Interviewer: How does a binder fit a surface where greasy side chains lie among positively charged arginines and lysines? That is the problem posed by the ribonuclease P protein component from Porphyromonas.

The target is: MLRHTLGKEERIYLRSELQQLFASRGSFVCYPFRVIYHQLTRQEEHLKMMVSVPKRRLKRAVDRNRIKRLTREAFRLHKEELLDHLPAEHTLLIGYIYVGEGVKGHKSVTRGVTEALTKLSKLYDEGAQVD

The starting 94-residue minibinder is: DEEEEEYQEFFDSLADLFFSADSDRMRELFKLLMQAVESDDKRKAARVLRQLKEEAGGEFNLDFFYFDEDGEGFSDEEFEFLKAIVNFLASFAQ

Predicted structure:
């Protein structure tokens, strides 16, 4: 049960965190997601995520829940790739907003999640180390 | 777990209504909500959201929000959250 419900480590749930994420200017596309991100001064957790699947993309709740589950699984399994690059004094918030046409499969979802993690890792490498 | 997601679930529900609005009444209510946010009118924003909930058949939950006891509607903190998500939705869709 705990391995499937480590929500605090994997989920953005505080109003202030969601507010700051949605007000953020940081975004890019890693199909099937539009990815938004926001950096905070270090909180308890190093990384937090949310996933949103708008009804206009997937009408059926079972399909939306499947995409959410696949996204969280991919994030949980691959988040270490980004964690190794984050400065200790920061927390990064990541939002995965589904923009896919129809129900994408495990491979497509995993690729989008991991490409986003890789892109964020490179931004920190370039930003933190270049100056 | 699910109680920790109330703000995200509110966002998801509002986004679903925003992008799937198919009546003149729903589109007008979103216009009024955006106007309330632009004018920092916490009382109007709360009133419009309650009307949106009624039009949507009571499908999204407003009970977790803090409202001001002075009759102003949303508390300052809740209103700033609402403003952020309304502005985000307006910029995302079109």
């Amino acid at each position: 049960m705990l391995r499937h419900t480590l929500g605090k480590e994997e989920r953005i749930y505080l109003r202030s965190e969601l507010q700051q994420l949605f007000a953020s200017r940081g975004s890019f596309v890693c199909y099937p997601f539009r990815v938004i991100y926001h950096q905070l001064t270090r909180q308890e957790e190093h990384l937090k995520m949310m996933v949103s699947v708008p009804k206009r993309r997937l009408k059926r709740a079972v399909d939306r829940n499947r995409i959410k589950r696949l996204t969280r699984e991919a994030f949980r399994l691959h988040k270490e790739e980004l964690l190794d690059h984050l400065p200790a004094e920061h927390t990064l918030l990541i939002g995965y907003i589904y923009v896919g046409e129809g129900v994408k499969g495990h491979k497509s979802v995993t690729r989008g999640v991991t490409e986003a993690l890789t892109k964020l890792s490179k931004l920190y490498d370039e930003g933190a180390q270049v100056d | 777990d699910e109680e920790e997601e109330e703000y995200q679930e509110f966002f998801d529900s509002l986004a679903d209504l925003f992008f799937s609005a198919d009546s003149d009444r729903m589109r007008e209510l979103f216009k009024l909500l955006m106007q309330a946010v632009e004018s920092d009118d916490k009382r109007k924003a709360a009133r419009v959201l309650r009307q949106l909930k009624e039009e949507a058949g009571g499908e999204f939950n407003l009970d977790f929000f803090y409202f001001d006891e002075d009759g102003e509607g949303f508390s300052d903190e809740e209103f700033e959250f609402l403003k952020a998500i309304v502005n985000f939705l307006a910029s995302f869709a079109q």

Designer: Every structure and binding outcome here is predicted rather than measured. Each round swaps residues in the baseline, the best binder so far.

Interviewer: Take glutamate 77 to threonine and phenylalanine 88 to tyrosine. The glutamate touches target Arg15, the ring target Phe22 and Ile36. What's the predicted effect on binding?

Designer: Negative. No reliable placement emerges, so neither swap can be singled out.

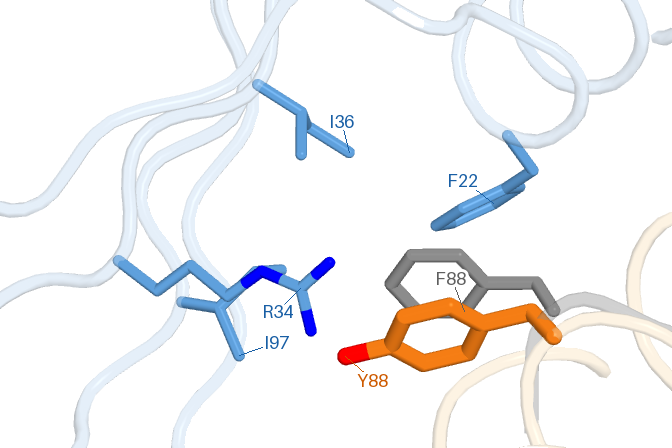
Phenylalanine 88 (gray) to tyrosine (orange), overlaid on the baseline pose, with target Phe22 and Ile36 in blue. Each close-up shows one of several predicted models, with close polar atoms joined by dashes; the discussion ignores those that don't recur across predictions.

Interviewer: Do tyrosine 7 to phenylalanine and phenylalanine 81 to isoleucine weaken or strengthen the modelled grip? Both original rings lie against target Arg15, and the second also meets Gln19.

Designer: They weaken it. The new contacts are uncertain, but arginine's flat, charged end may prefer the original aromatic pair.

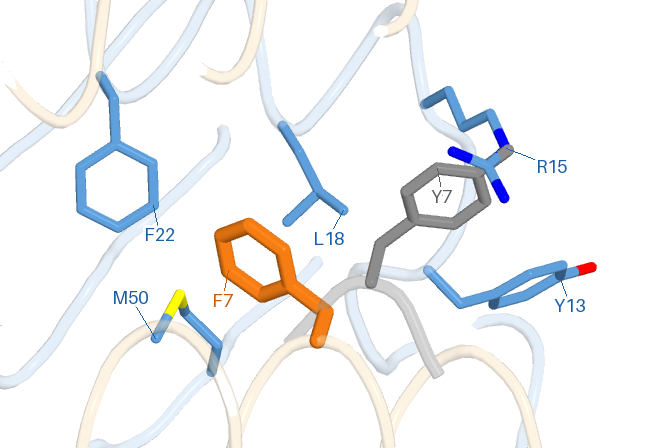
Tyrosine 7 to phenylalanine, near target Tyr13, Arg15 and Leu18.

Interviewer: Phenylalanine 19 to lysine and glutamate 77 to serine replace contacts with target Arg56 and Arg15, respectively. Would the binder lose grip?

Designer: Yes, its predicted grip loosens, with no clear docking. Adding positive charge and removing negative charge near arginines probably hurts.

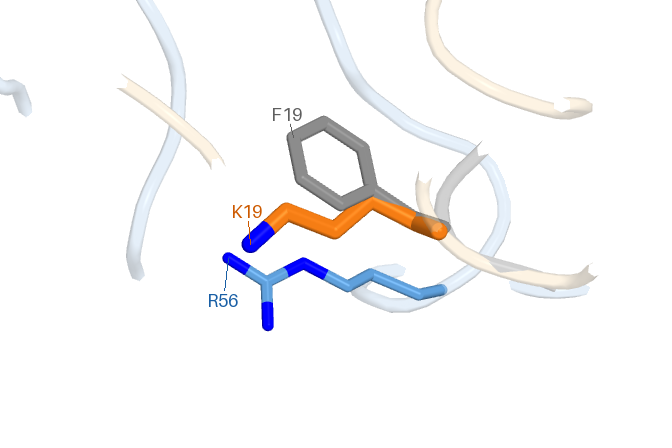
Phenylalanine 19 to lysine, overlaid on the baseline pose beside target Arg56.

Interviewer: Consider valine 37 to leucine and phenylalanine 92 to methionine. The valine has no steady target contact, while the ring rests on target Arg34. What is the expected affinity change?

Designer: A decrease. The placement is unresolved, and the contacts don't explain the loss.

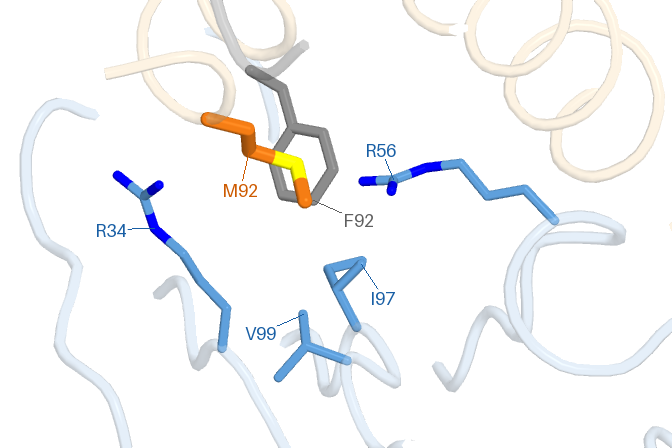
Phenylalanine 92 to methionine, near target Arg34, Arg56 and Ile97.

Interviewer: Would glutamate 77 to isoleucine and alanine 84 to methionine strengthen the grip? The originals touch target Arg15 and Gln19, respectively.

Designer: No, predicted binding weakens. There is no dependable arrangement to inspect, though methionine may crowd a spot that fits alanine.

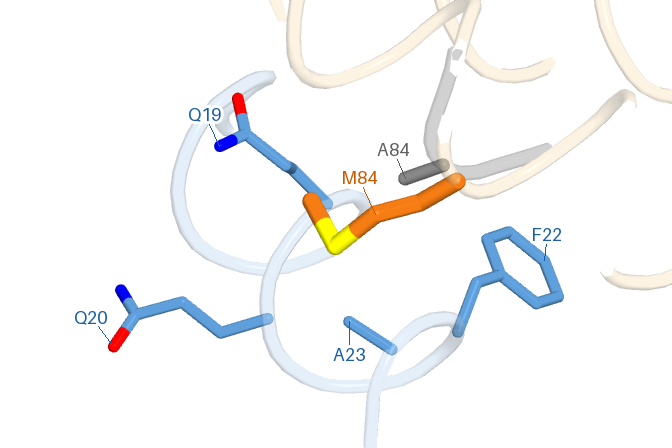
Alanine 84 to methionine, overlaid on the baseline pose near target Gln19 and Ala23.

Interviewer: Phenylalanine 11 to tyrosine and phenylalanine 88 to methionine alter two rings touching target Phe22. True or false: the binder no longer binds as well as the baseline.

Designer: True, it is predicted to bind less well. Its position is uncertain, and either swap might disturb that packing.

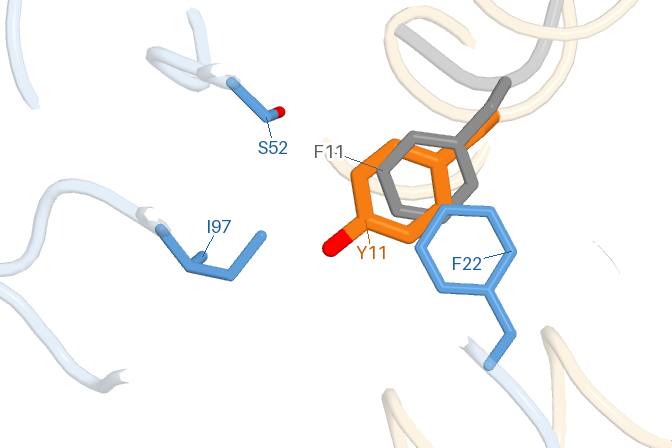
Phenylalanine 11 to tyrosine, near target Phe22, Ser52 and Ile97.

Interviewer: What's the computed effect of phenylalanine 11 to glutamate with aspartate 16 to glutamate? The ring meets target Phe22 and Ser52, and the aspartate hydrogen-bonds to target Lys55's backbone.

Designer: Negative, without a trustworthy fit. Burying a charge is probably costly, and a longer acid may overshoot that backbone.

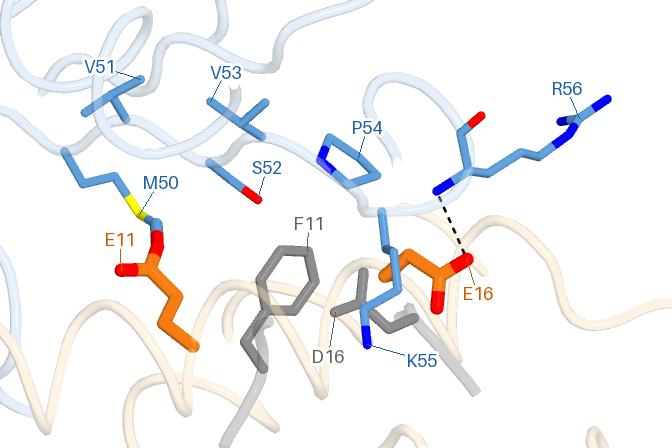
Phenylalanine 11 and aspartate 16 each to glutamate, near target Ser52 and Lys55.

Interviewer: Now phenylalanine 11 to tyrosine, beside target Phe22 and Ser52, comes with serine 13 to glutamine, where there is no steady contact. Is the modelled grip weaker or stronger?

Designer: Stronger, making this the baseline. Binder Tyr11 keeps target Phe22, while binder Gln13 finds no regular partner. Salt bridges to target Lys68 and Arg15 disappear, so the contacts don't explain the gain. It does cast suspicion on methionine 88 in the earlier pairing.

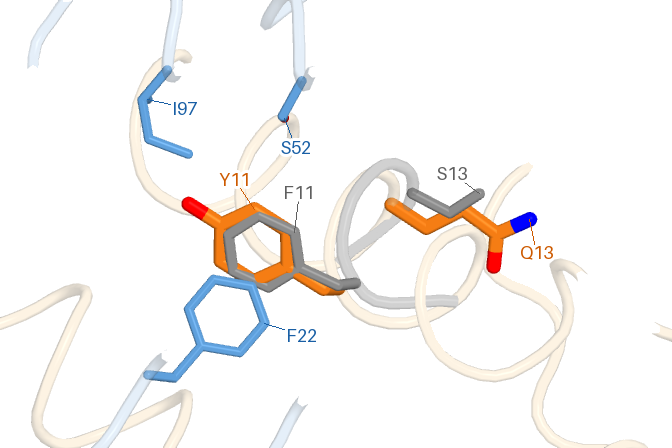
Phenylalanine 11 to tyrosine and serine 13 to glutamine, with target Phe22 and Ser52.

Interviewer: Take aspartate 1 to valine, aspartate 12 to glutamine and isoleucine 85 to tyrosine. In order, the originals graze target Lys8, hydrogen-bond to Ser52 and lean on Phe22. Would the grip loosen?

Designer: Yes, sharply, in the prediction, and no convincing complex forms. Two lost negative charges or an oversized tyrosine could be responsible.

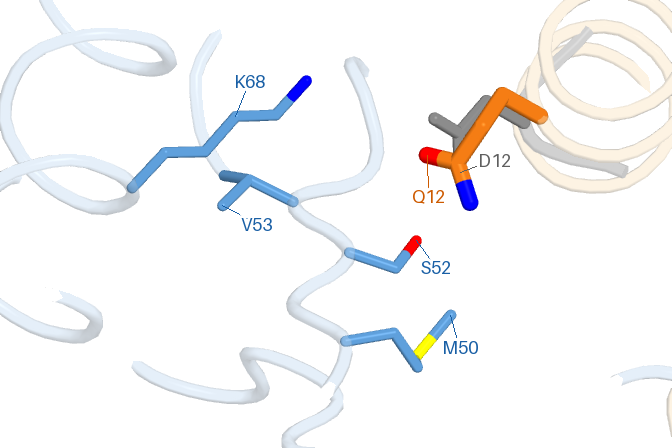
Aspartate 12 to glutamine, overlaid on the baseline pose near target Ser52 and Lys68.

Interviewer: What affinity change is expected from glutamine 8 to leucine, serine 20 to glutamate and phenylalanine 92 to methionine? The glutamine touches target Met50 and hydrogen-bonds to Val51's backbone, the serine lacks a steady partner, and the ring meets target Arg34.

Designer: An increase, and all three carry forward. Binder Leu8 nestles against target Leu18 and Met50. Binder Glu20 hydrogen-bonds to target Arg56's backbone and forms a salt bridge with Lys59, while binder Met92 only brushes the target. Greasy packing and charge pairing may both contribute.

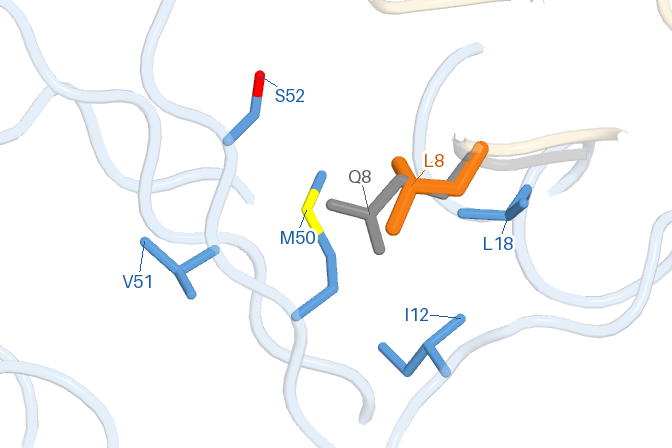
Glutamine 8 to leucine, near target Leu18, Met50 and Val51.

Interviewer: Would glutamate 3 to lysine, glutamate 4 to leucine and glutamate 78 to tyrosine strengthen binding? The first acid has no regular partner, the second pairs with target Lys68, and the third grazes Arg15.

Designer: No, the predicted grip weakens greatly, with no settled placement. Removing three acids probably reduces attraction to this basic surface.

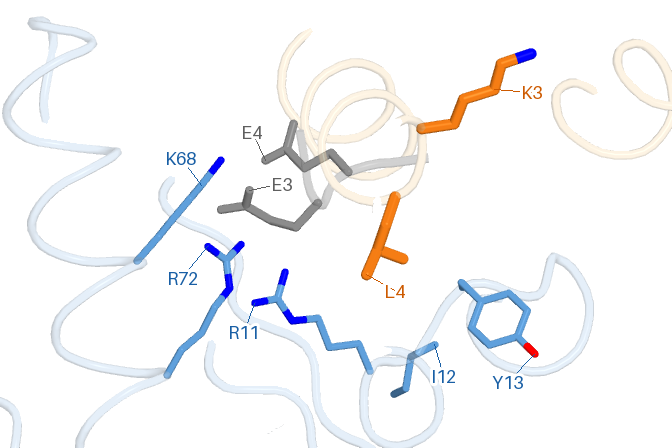
Glutamate 3 to lysine and glutamate 4 to leucine, near target Lys68 and Arg72.

Interviewer: Phenylalanine 19 to lysine and phenylalanine 88 to leucine remove one ring touching target Arg56 and another touching Phe22 and Ile36. True or false: predicted binding falls below the baseline.

Designer: True, far below. The docking is unclear, but lysine may repel the arginine, and leucine may cover too little of the hydrophobic patch.

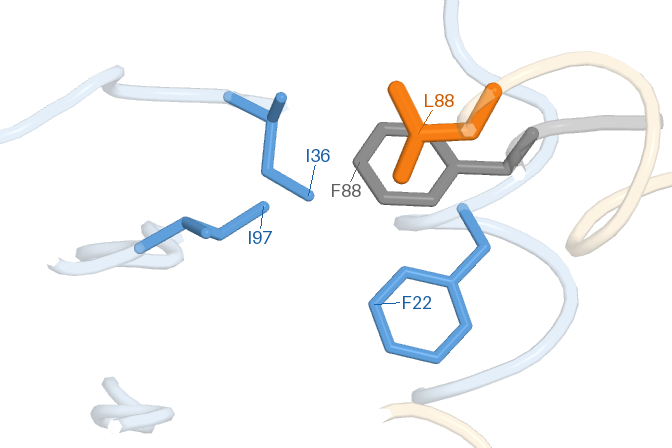
Phenylalanine 88 to leucine, near target Phe22, Ile36 and Ile97.

Interviewer: What's the predicted effect of tyrosine 11 to leucine, glutamate 80 to glutamine and alanine 84 to leucine? The tyrosine meets target Phe22, and the others touch target Gln19, the glutamate only lightly.

Designer: Strongly negative. No credible fit appears, perhaps because of the lost ring or the bulk replacing alanine.

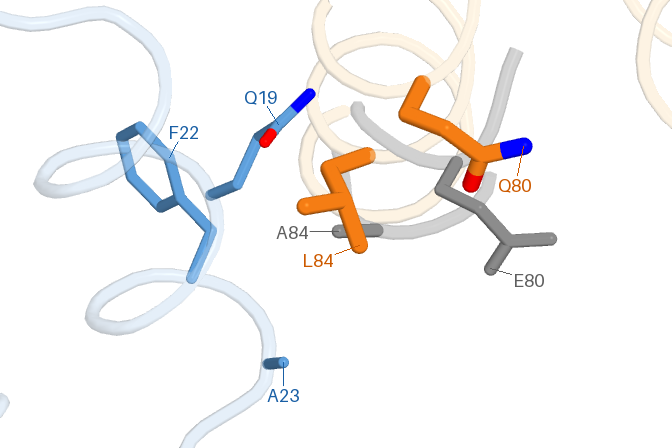
Alanine 84 to leucine and glutamate 80 to glutamine, near target Gln19 and Ala23.

Interviewer: Consider glutamate 4 to aspartate, glutamate 5 to isoleucine and tyrosine 11 to serine. The acids pair with target Lys68 and Lys8, respectively, and the ring meets Phe22. Would this lose grip?

Designer: Yes, the computed grip loosens greatly, leaving the contacts unknown. Serine is probably too small to replace the ring, though the other swaps may contribute.

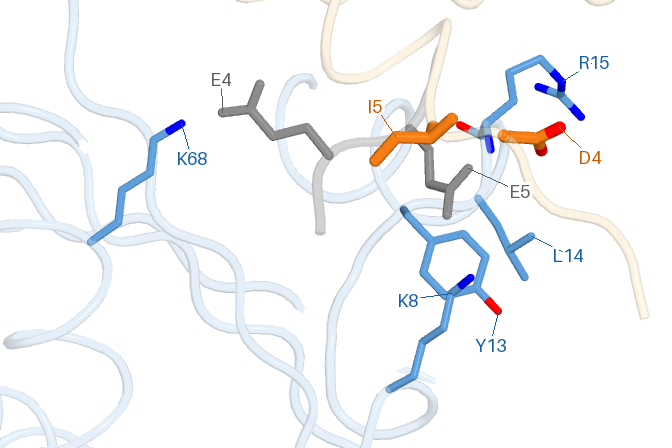
Glutamate 4 to aspartate and glutamate 5 to isoleucine, overlaid on the baseline pose near target Lys8 and Lys68.

Interviewer: What affinity change is expected from glutamate 3 to glycine and glutamate 5 to glycine? Only the latter acid has steady contacts, with target Lys8 and Tyr13.

Designer: An increase, so both join the baseline. Neither glycine holds on to the target, so the contacts offer no explanation. A more flexible end of the chain might help neighboring residues settle.

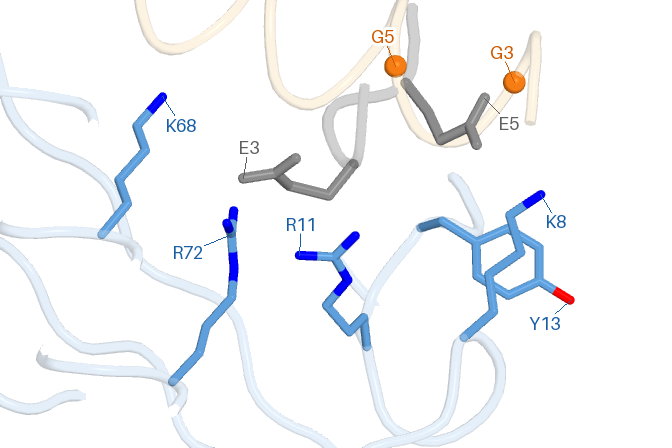
Glutamates 3 and 5 to glycine, near target Lys8, Tyr13 and Arg72.

Interviewer: Would leucine 8 to phenylalanine and phenylalanine 88 to asparagine strengthen the grip? The leucine contacts target Leu18 and Met50, the existing ring Phe22 and Ile36.

Designer: No, modelled binding is far weaker, with no reliable orientation. Small, polar asparagine probably suits that greasy patch poorly, though its effect isn't isolated.

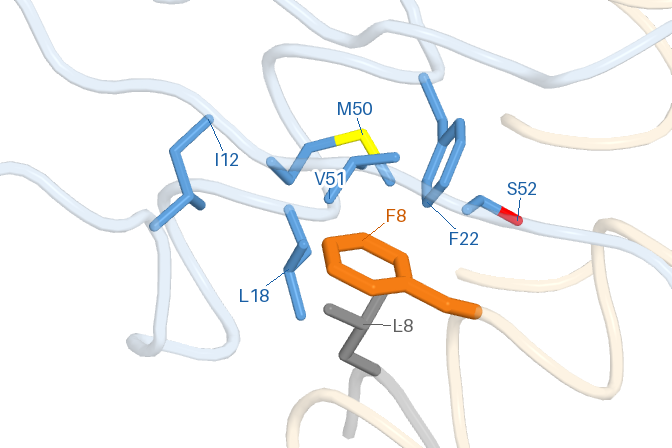
Leucine 8 to phenylalanine, near target Leu18, Phe22 and Met50.

Interviewer: Take leucine 8 to tyrosine, glutamate 80 to leucine and isoleucine 85 to valine. The original leucine meets target Leu18 and Met50, the acid skims Gln19, and the isoleucine touches Phe22. True or false: this binds less well than the baseline.

Designer: False, it is predicted to bind better, and all three stay. Binder Tyr8 lies against target Met50 and hydrogen-bonds to Val51's backbone. Binder Leu80 and Val85 keep their predecessors' contacts, while binder Tyr11 takes over from Asp12 in hydrogen-bonding to target Ser52. Combining packing with hydrogen bonds may explain the gain, but no single swap can claim it.

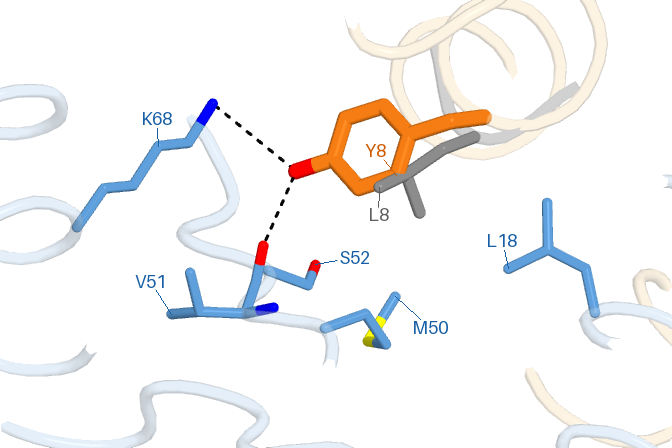
Leucine 8 to tyrosine, near target Met50, Val51 and Ser52.

Interviewer: Which design is best overall?

Designer: That one, with a confidently modelled interface and far better predicted binding than the start: DEGEGEYYEFYDQLADLFFEADSDRMRELFKLLMQAVESDDKRKAARVLRQLKEEAGGEFNLDFFYFDEDGEGFSDEEFLFLKAVVNFLASMAQ

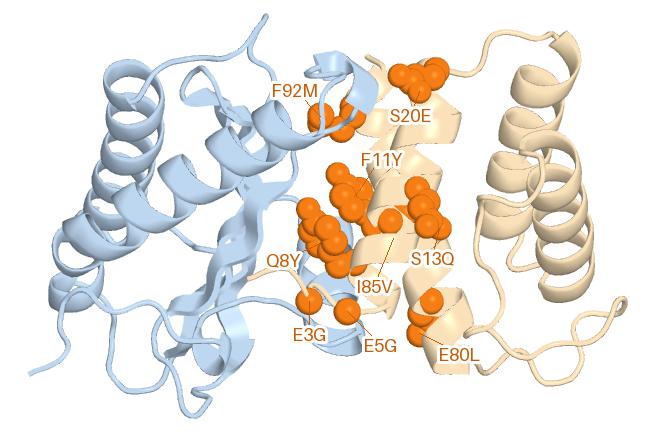
The final complex, with the target pale blue, the binder pale orange and side chains changed from the start as orange spheres.

Interviewer: So what does this target want from a binder?

Designer: The predictions favor an aromatic center edged with acids. Binder Tyr11 and Phe88 meet target Phe22, and binder Tyr8 and Tyr11 add hydrogen bonds to the target strand at Val51 and Ser52. Rings also suit the arginines, with binder Tyr7 and Phe81 on target Arg15 and binder Phe19 on target Arg56. Compact side chains fit binder positions 84 and 85, and methionine is accepted at 92.

Around the edge, binder Asp1 and Glu4 pair with target Arg72, while binder Asp16, Glu20 and Glu77 meet target Lys55, Lys59 and Arg15, respectively. Not every acid is needed, since those at binder positions 3, 5 and 80 can go.

Because the swaps come in groups, the warnings are inferences. In the binder, the predictions argue against replacing Phe88 or Glu77, losing the ring at 11, enlarging 84 or 85, and placing lysine near the target's positive charges.